Student: The target is a DUF2622 domain-containing protein from Pseudomonadota.

Target sequence: MPRFTVRVELHGADTWAHYEKLYEYMAHQGFTDTLVTEQGRVKMPPAEYNYEGTATRAEVLAKAQVAAGRVVTSYAVLVTESAGRTWSGLEKA

Starting minibinder: SIVEEFRKDGWIVFIFREFDGRYLWLLLEDQGDENPPPNPPAILAKDTYDTQDEARAAALAALAQQ

Modelled complex:
Amino acid sequence: MPRFTVRVELHGADTWAHYEKLYEYMAHQGFTDTLVTEQGRVKMPPAEYNYEGTATRAEVLAKAQVAAGRVVTSYAVLVTESAGRTWSGLEKA
Amino acid sequence: SIVEEFRKDGWIVFIFREFDGRYLWLLLEDQGDENPPPNPPAILAKDTYDTQDEARAAALAALAQQ
Repeated sequence: MPRFTVRVELHGADTWAHYEKLYEYMAHQGFTDTLVTEQGRVKMPPAEYNYEGTATRAEVLAKAQVAAGRVVTSYAVLVTESAGRTWSGLEKA
Repeated sequence: SIVEEFRKDGWIVFIFREFDGRYLWLLLEDQGDENPPPNPPAILAKDTYDTQDEARAAALAALAQQ
């Protein structure tokens, strides 16, 4: 099953409330801010999201753009289709 | 969620149903899925719509202006 790591940067918005709202809209589009691993669930770094499912990179990008665009008018989105993820220092969720 | 997706005139048209049951659209320039795209040009609806048909009609009208 395809896996994606997505980072969202909101421009002109730097308040906690804006990123809290982003989380809500990203969750609606099927993103999570956690990874489920063999070692348990961990939280992704700030403004990074996980998407797992049958989708193209263009579809995942479109989903993230809808979410970000409901918060602010200017943003950046990077979608990476992941061969795997490895981490250090992530908080248990 | 994406409830409709099709290609037309060099764009990908997405119709979304939001968590409040309303609909919106997004146009994304079609650059192929196999290459990592640069941030492709995108046009996001400024309004939401009551029905999928209304959102699609609005998306097609916006597409016609491209």

Tutor: Every structure and every effect on binding here is computed rather than measured, resting on a model's assessment of the predicted interface.

Student: What happens with E5M, in the binder's first strand?

Tutor: Predicted affinity is lower, so the start remains the running best. Binder E5 rests against target E59 despite their shared negative charge. Methionine would remove that repulsion, yet the binder can no longer be placed reliably, leaving no new contacts to explain the loss.

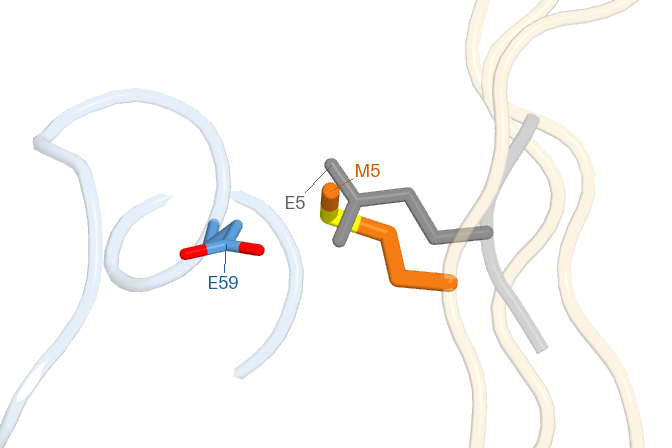
E5M beside target E59, with the old side chain gray, the new one orange and target residues blue. Throughout, dashed lines are the polar contacts of just the one model drawn; some don't hold up in repeat predictions, and the text doesn't count them.

Student: How about L26V, in the third strand?

Tutor: Predicted affinity is about the same, and leucine stays. Binder L26 presses against target V66, while the shorter valine only grazes target A62 and V66. The binder also shifts, separating its L28 from target L61 and its L44 from target G69, at no evident cost.

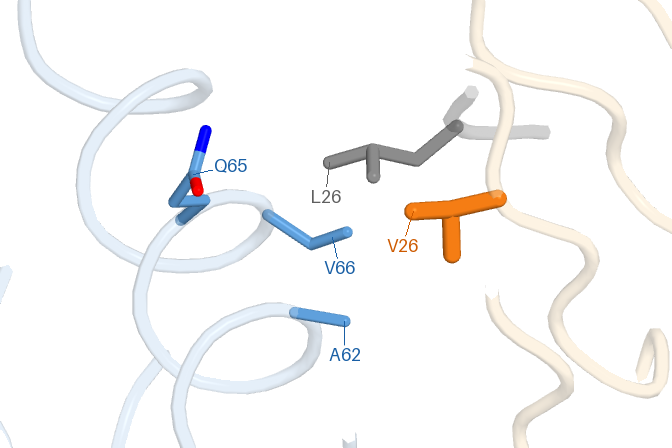
L26V with target A62, Q65 and V66.

Student: And E5D/I12Y, in the first and second strands?

Tutor: The pair lowers predicted affinity. Aspartate keeps the charge beside target E59 but shortens the reach, and tyrosine puts a large ring where binder I12 just brushes target A58. The resulting complex is uncertain, and neither substitution can be blamed separately.

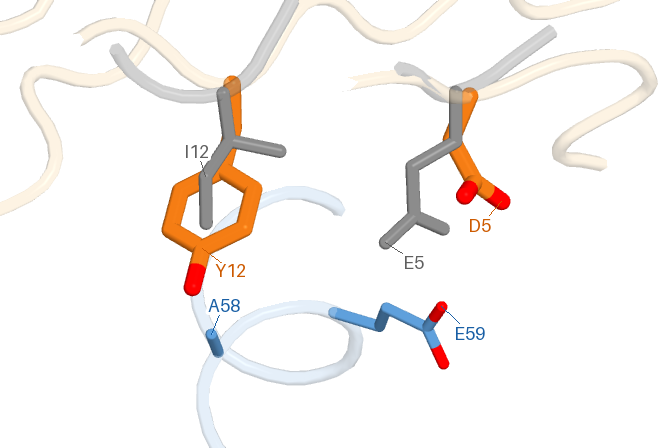
E5D/I12Y with target A58 and E59.

Student: What does E5R do?

Tutor: It gives lower predicted affinity. Arginine could in principle replace the repulsion from target E59 with a salt bridge, but no dependable binding arrangement emerges. Charge alone seems a poor guide to this position.

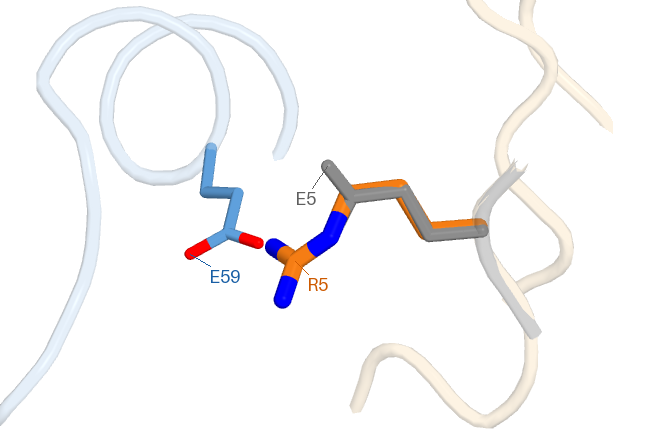
E5R laid onto the earlier design's pose, with target E59.

Student: What about F19L, in the loop after the second strand?

Tutor: Predicted affinity is essentially unchanged, so the running best keeps F19. Both phenylalanine and leucine lie against target H28, which suggests that a sizeable hydrophobic side chain can supply this contact without an aromatic ring.

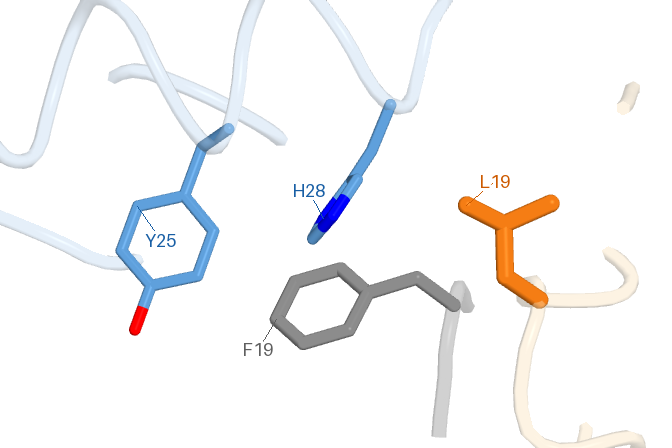
F19L with target Y25 and H28.

Student: How does L26F fare?

Tutor: This design has lower predicted affinity. Leucine fits against target V66, whereas with phenylalanine the binder finds no convincing position. Both are hydrophobic, so the bulk and rigidity of the ring may be the difficulty.

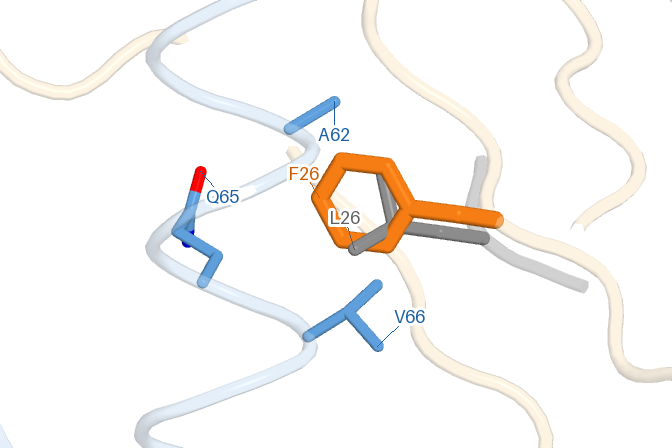
L26F with target A62, Q65 and V66.

Student: What comes of E18D/L26N, in the second and third strands?

Tutor: Predicted affinity drops. In the running best, binder E18 forms a salt bridge with target R70, and binder L26 covers target V66. Aspartate may fall short of the arginine, and polar asparagine may suit the valine poorly. The new placement is unreliable, and the two effects cannot be separated.

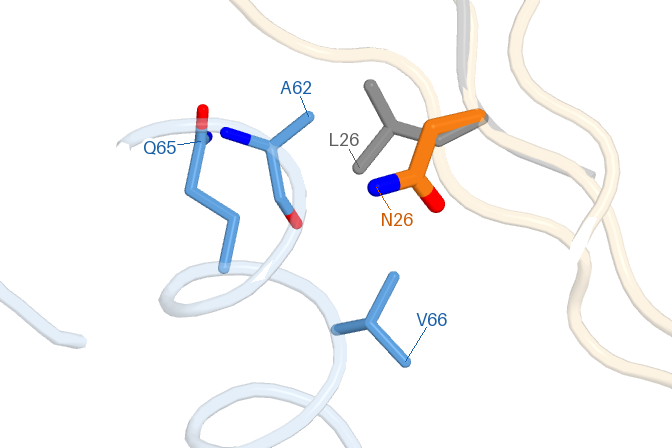
L26N laid onto the earlier design's pose, with target A62, Q65 and V66.

Student: And E5N?

Tutor: Here too predicted affinity is lower. A short neutral amide replaces the glutamate lying against target E59, and the docking becomes uncertain. Since methionine and arginine also lose, glutamate's particular combination of length and charge may matter, though its contacts don't show why.

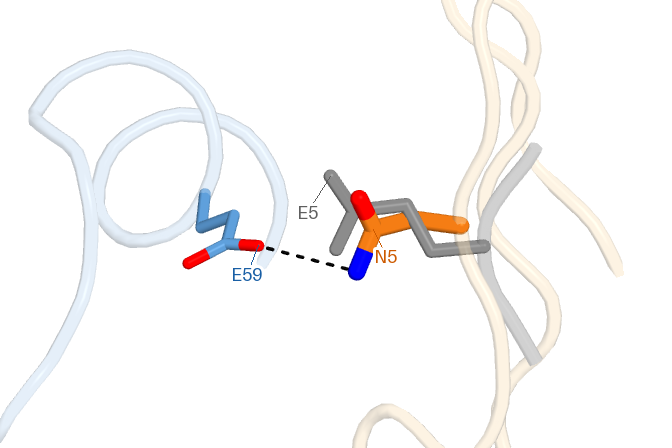
E5N with target E59.

Student: What does Q31N do, in the loop after the third strand?

Tutor: Predicted affinity is higher, and this design becomes the running best. The side chain keeps its amide and loses one methylene group. Neither version makes lasting contact with the target, so the contacts don't explain the gain; an effect on the loop's shape is one possibility.

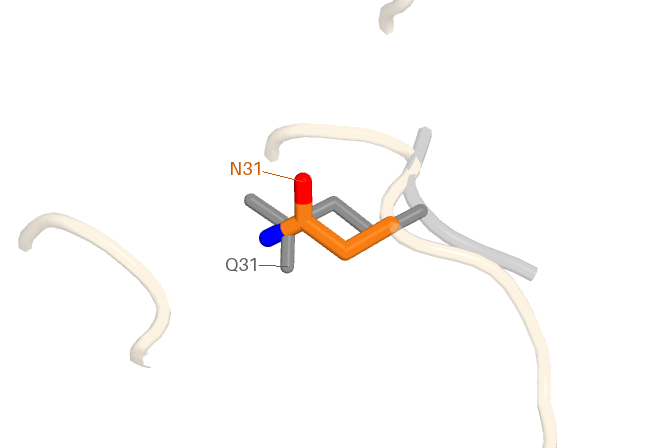
Q31N, with no target residue close enough to draw.

Student: With Q31N carried forward, what about the loop substitution N39P?

Tutor: That lowers predicted affinity, so N39 stays. The asparagine has no consistent partner on the target, yet with proline the binder's placement is in doubt. Proline restricts the backbone and removes a hydrogen bond donor, which might disturb the loop.

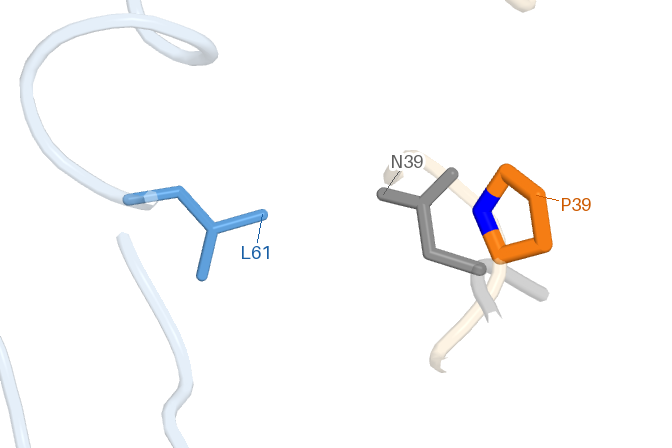
N39P with target L61.

Student: How does T48D, also in a loop, compare?

Tutor: Its predicted affinity is lower than that of the running best. It adds a negative charge, but neither threonine nor aspartate steadily touches the target, so the reason is not visible at the interface.

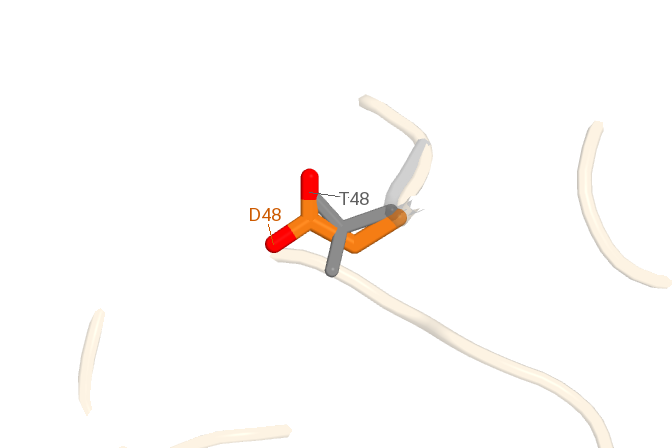
T48D, with the old binder laid onto the new pose and no target residue close enough to draw.

Student: What happens with E5N/F19T?

Tutor: Predicted affinity is far lower, and no trustworthy complex emerges. The binder gives up both the glutamate against target E59 and the ring against target H28. E5N alone already hurts the starting design. The small, polar threonine may add to the damage, but its share is not isolated.

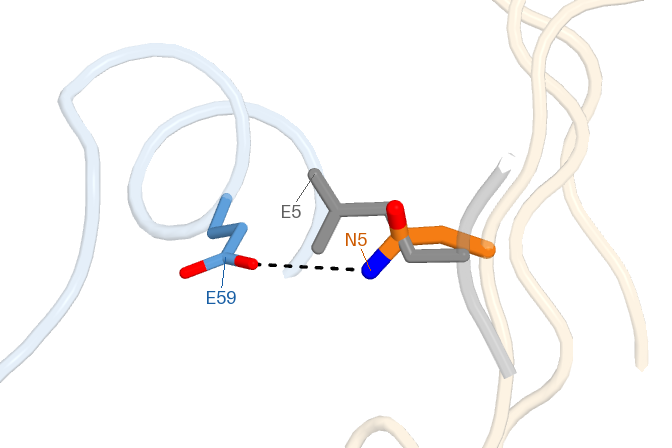
The E5N substitution of this pair, with target E59.

Student: And P40R/Q52E, in a loop and the binder's helix?

Tutor: Together they give higher predicted affinity, and both join Q31N in the running best. Neither position holds a steady target contact before or after. Replacing proline may free the loop, and the new charges may act indirectly, but these are guesses, and the credit belongs to the pair.

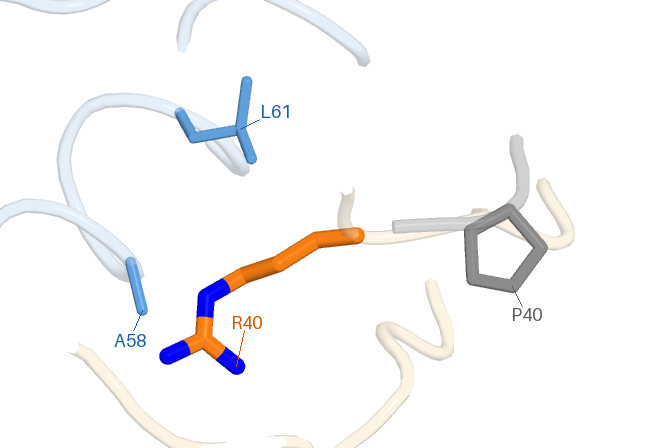
P40R with target A58 and L61, the old binder laid onto the new pose.

Student: What does L26V do on this new background?

Tutor: This time predicted affinity is lower. Binder L26 now sits against both target A62 and V66, and valine scarcely reaches either. Binder F14 gains a contact with target A58, while binder F16 loses one with target Q29. A substitution that is neutral in the start may cost more once leucine fits more closely.

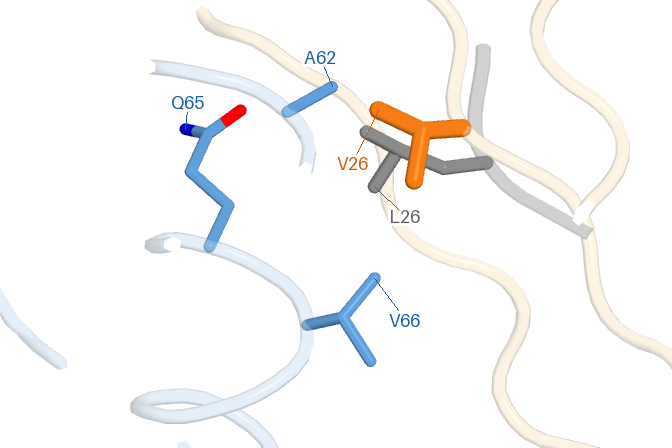
L26V alongside target A62, Q65 and V66.

Student: What about F14E, in the second strand?

Tutor: Predicted affinity falls sharply. The ring of binder F14 lies over target E59 and A62, and with glutamate there is no reliable pose. Losing a broad nonpolar surface while bringing a negative charge toward target E59 is a plausible cause.

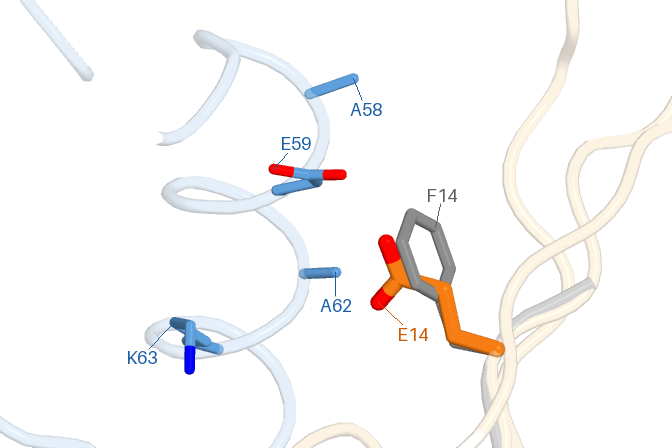
F14E laid onto the earlier design's pose, with target A58, E59, A62 and K63.

Student: How does L24F, in the third strand, turn out?

Tutor: It has much lower predicted affinity. Phenylalanine still meets target V66, as leucine does, but binder F16 loses its contact with target Q29. The larger ring may upset neighbouring packing even while keeping its own partner.

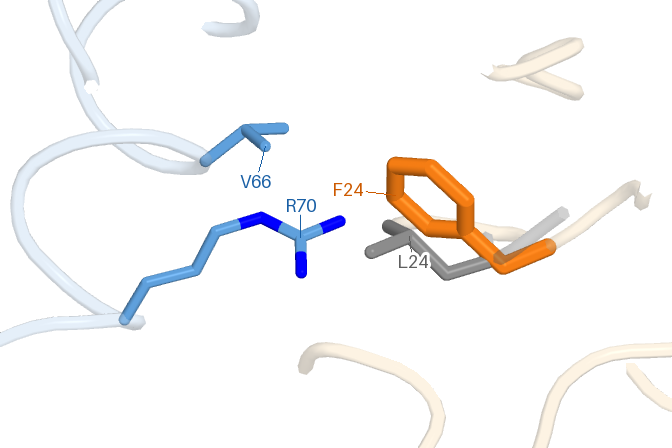
L24F with target V66 and R70.

Student: And T48V?

Tutor: Predicted affinity stays about level, and threonine is retained. Binder T48 now skims target R70, while the similarly shaped valine has no persistent target contact. That marginal touch and the hydroxyl group both appear dispensable.

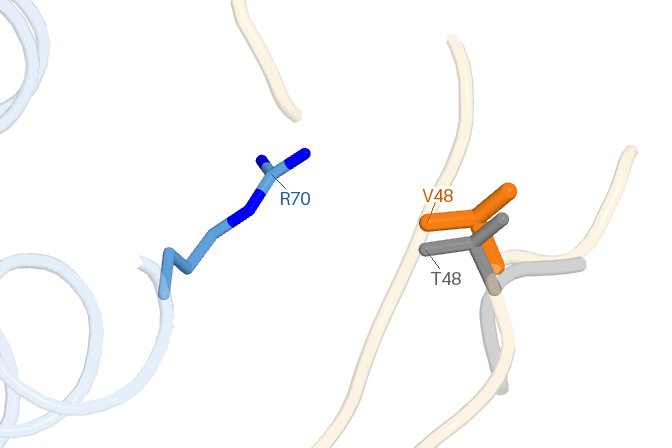
T48V with target R70.

Student: What is the effect of the loop substitution P36D?

Tutor: Predicted affinity rises, and P36D enters the running best. Neither proline nor aspartate engages the target steadily, so no direct contact accounts for this. A more flexible backbone or the added charge could help the loop settle differently.

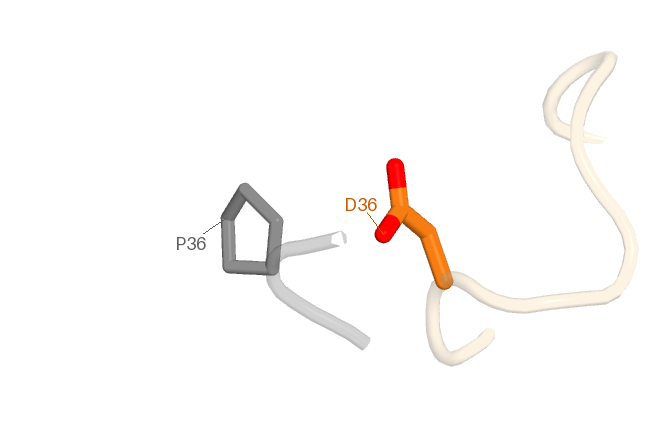
P36D, with the old binder laid onto the new pose and no target residue near enough to draw.

Student: What about E18R/F19T?

Tutor: Predicted affinity is far lower, so the running best stands. Binder E18 makes a hydrogen bond to target Q29 and a salt bridge with target R70; arginine loses both and sets a positive charge near that same R70. Threonine hardly reaches target H28, where phenylalanine rests, and binder F16 parts from target Q29. The charge reversal is a likely contributor, but neither substitution is tested alone.

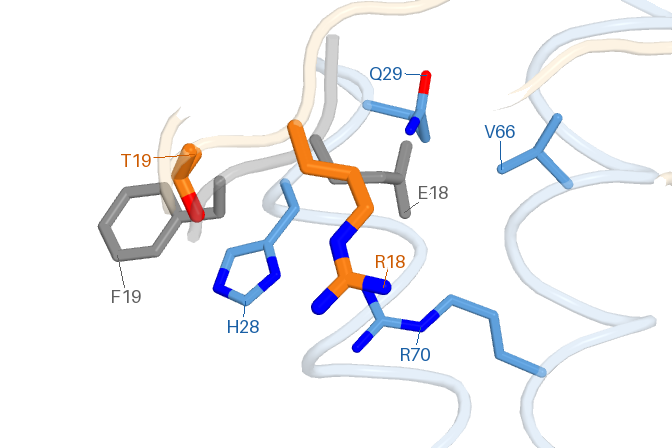
E18R/F19T with target H28, Q29, V66 and R70.

Student: Which design is best overall?

Tutor: The one carrying Q31N/P36D/P40R/Q52E, with a confidently modelled interface and far higher predicted affinity than the start.

Final sequence: SIVEEFRKDGWIVFIFREFDGRYLWLLLEDNGDENDPPNRPAILAKDTYDTEDEARAAALAALAQQ

None of its substituted residues steadily touches the target, but unchanged ones gain contacts. Binder F16 and E18 now reach target Q29, and binder L26 adds target A62 and Q65. In the long loop, binder E34 lies against target T56, binder N35 hydrogen bonds to target R57, and binder P38 rests on target L61. This suggests that the substitutions help indirectly, by repositioning other residues.

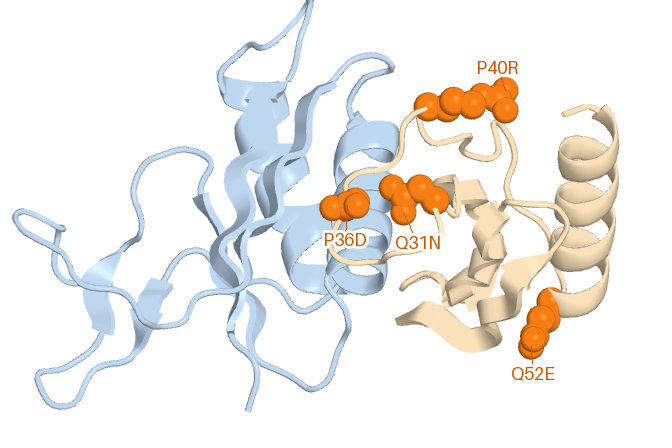
The whole final complex, with the target pale blue, the binder pale orange and side chains that differ from the start as orange spheres.

Student: So what does this target want from a binder?

Tutor: The predictions favor a hydrophobic face of strands laid along the target helix from A58 to R70. Binder F14 and F16 supply rings around target A62, and binder L24 and L26 supply medium-sized aliphatic side chains against target V66. Binder I2, L28 and L44 extend this packing, though they, like F16, are never varied.

Around that core, the predictions favor glutamate at binder position 18 for target R70 and Q29, and phenylalanine or leucine at binder position 19 for target H28. They also prefer glutamate at binder position 5, despite nearby target E59, and support keeping binder N31, D36 and the R40/E52 pair.

In the binder, they argue against phenylalanine at 24 or 26, valine at 26 once the fit is closer, an acidic residue at 14 or 48, and proline at 39. Shortening or reversing the charge of E18 and placing threonine at 19 also look unfavorable, although that evidence comes only from paired substitutions.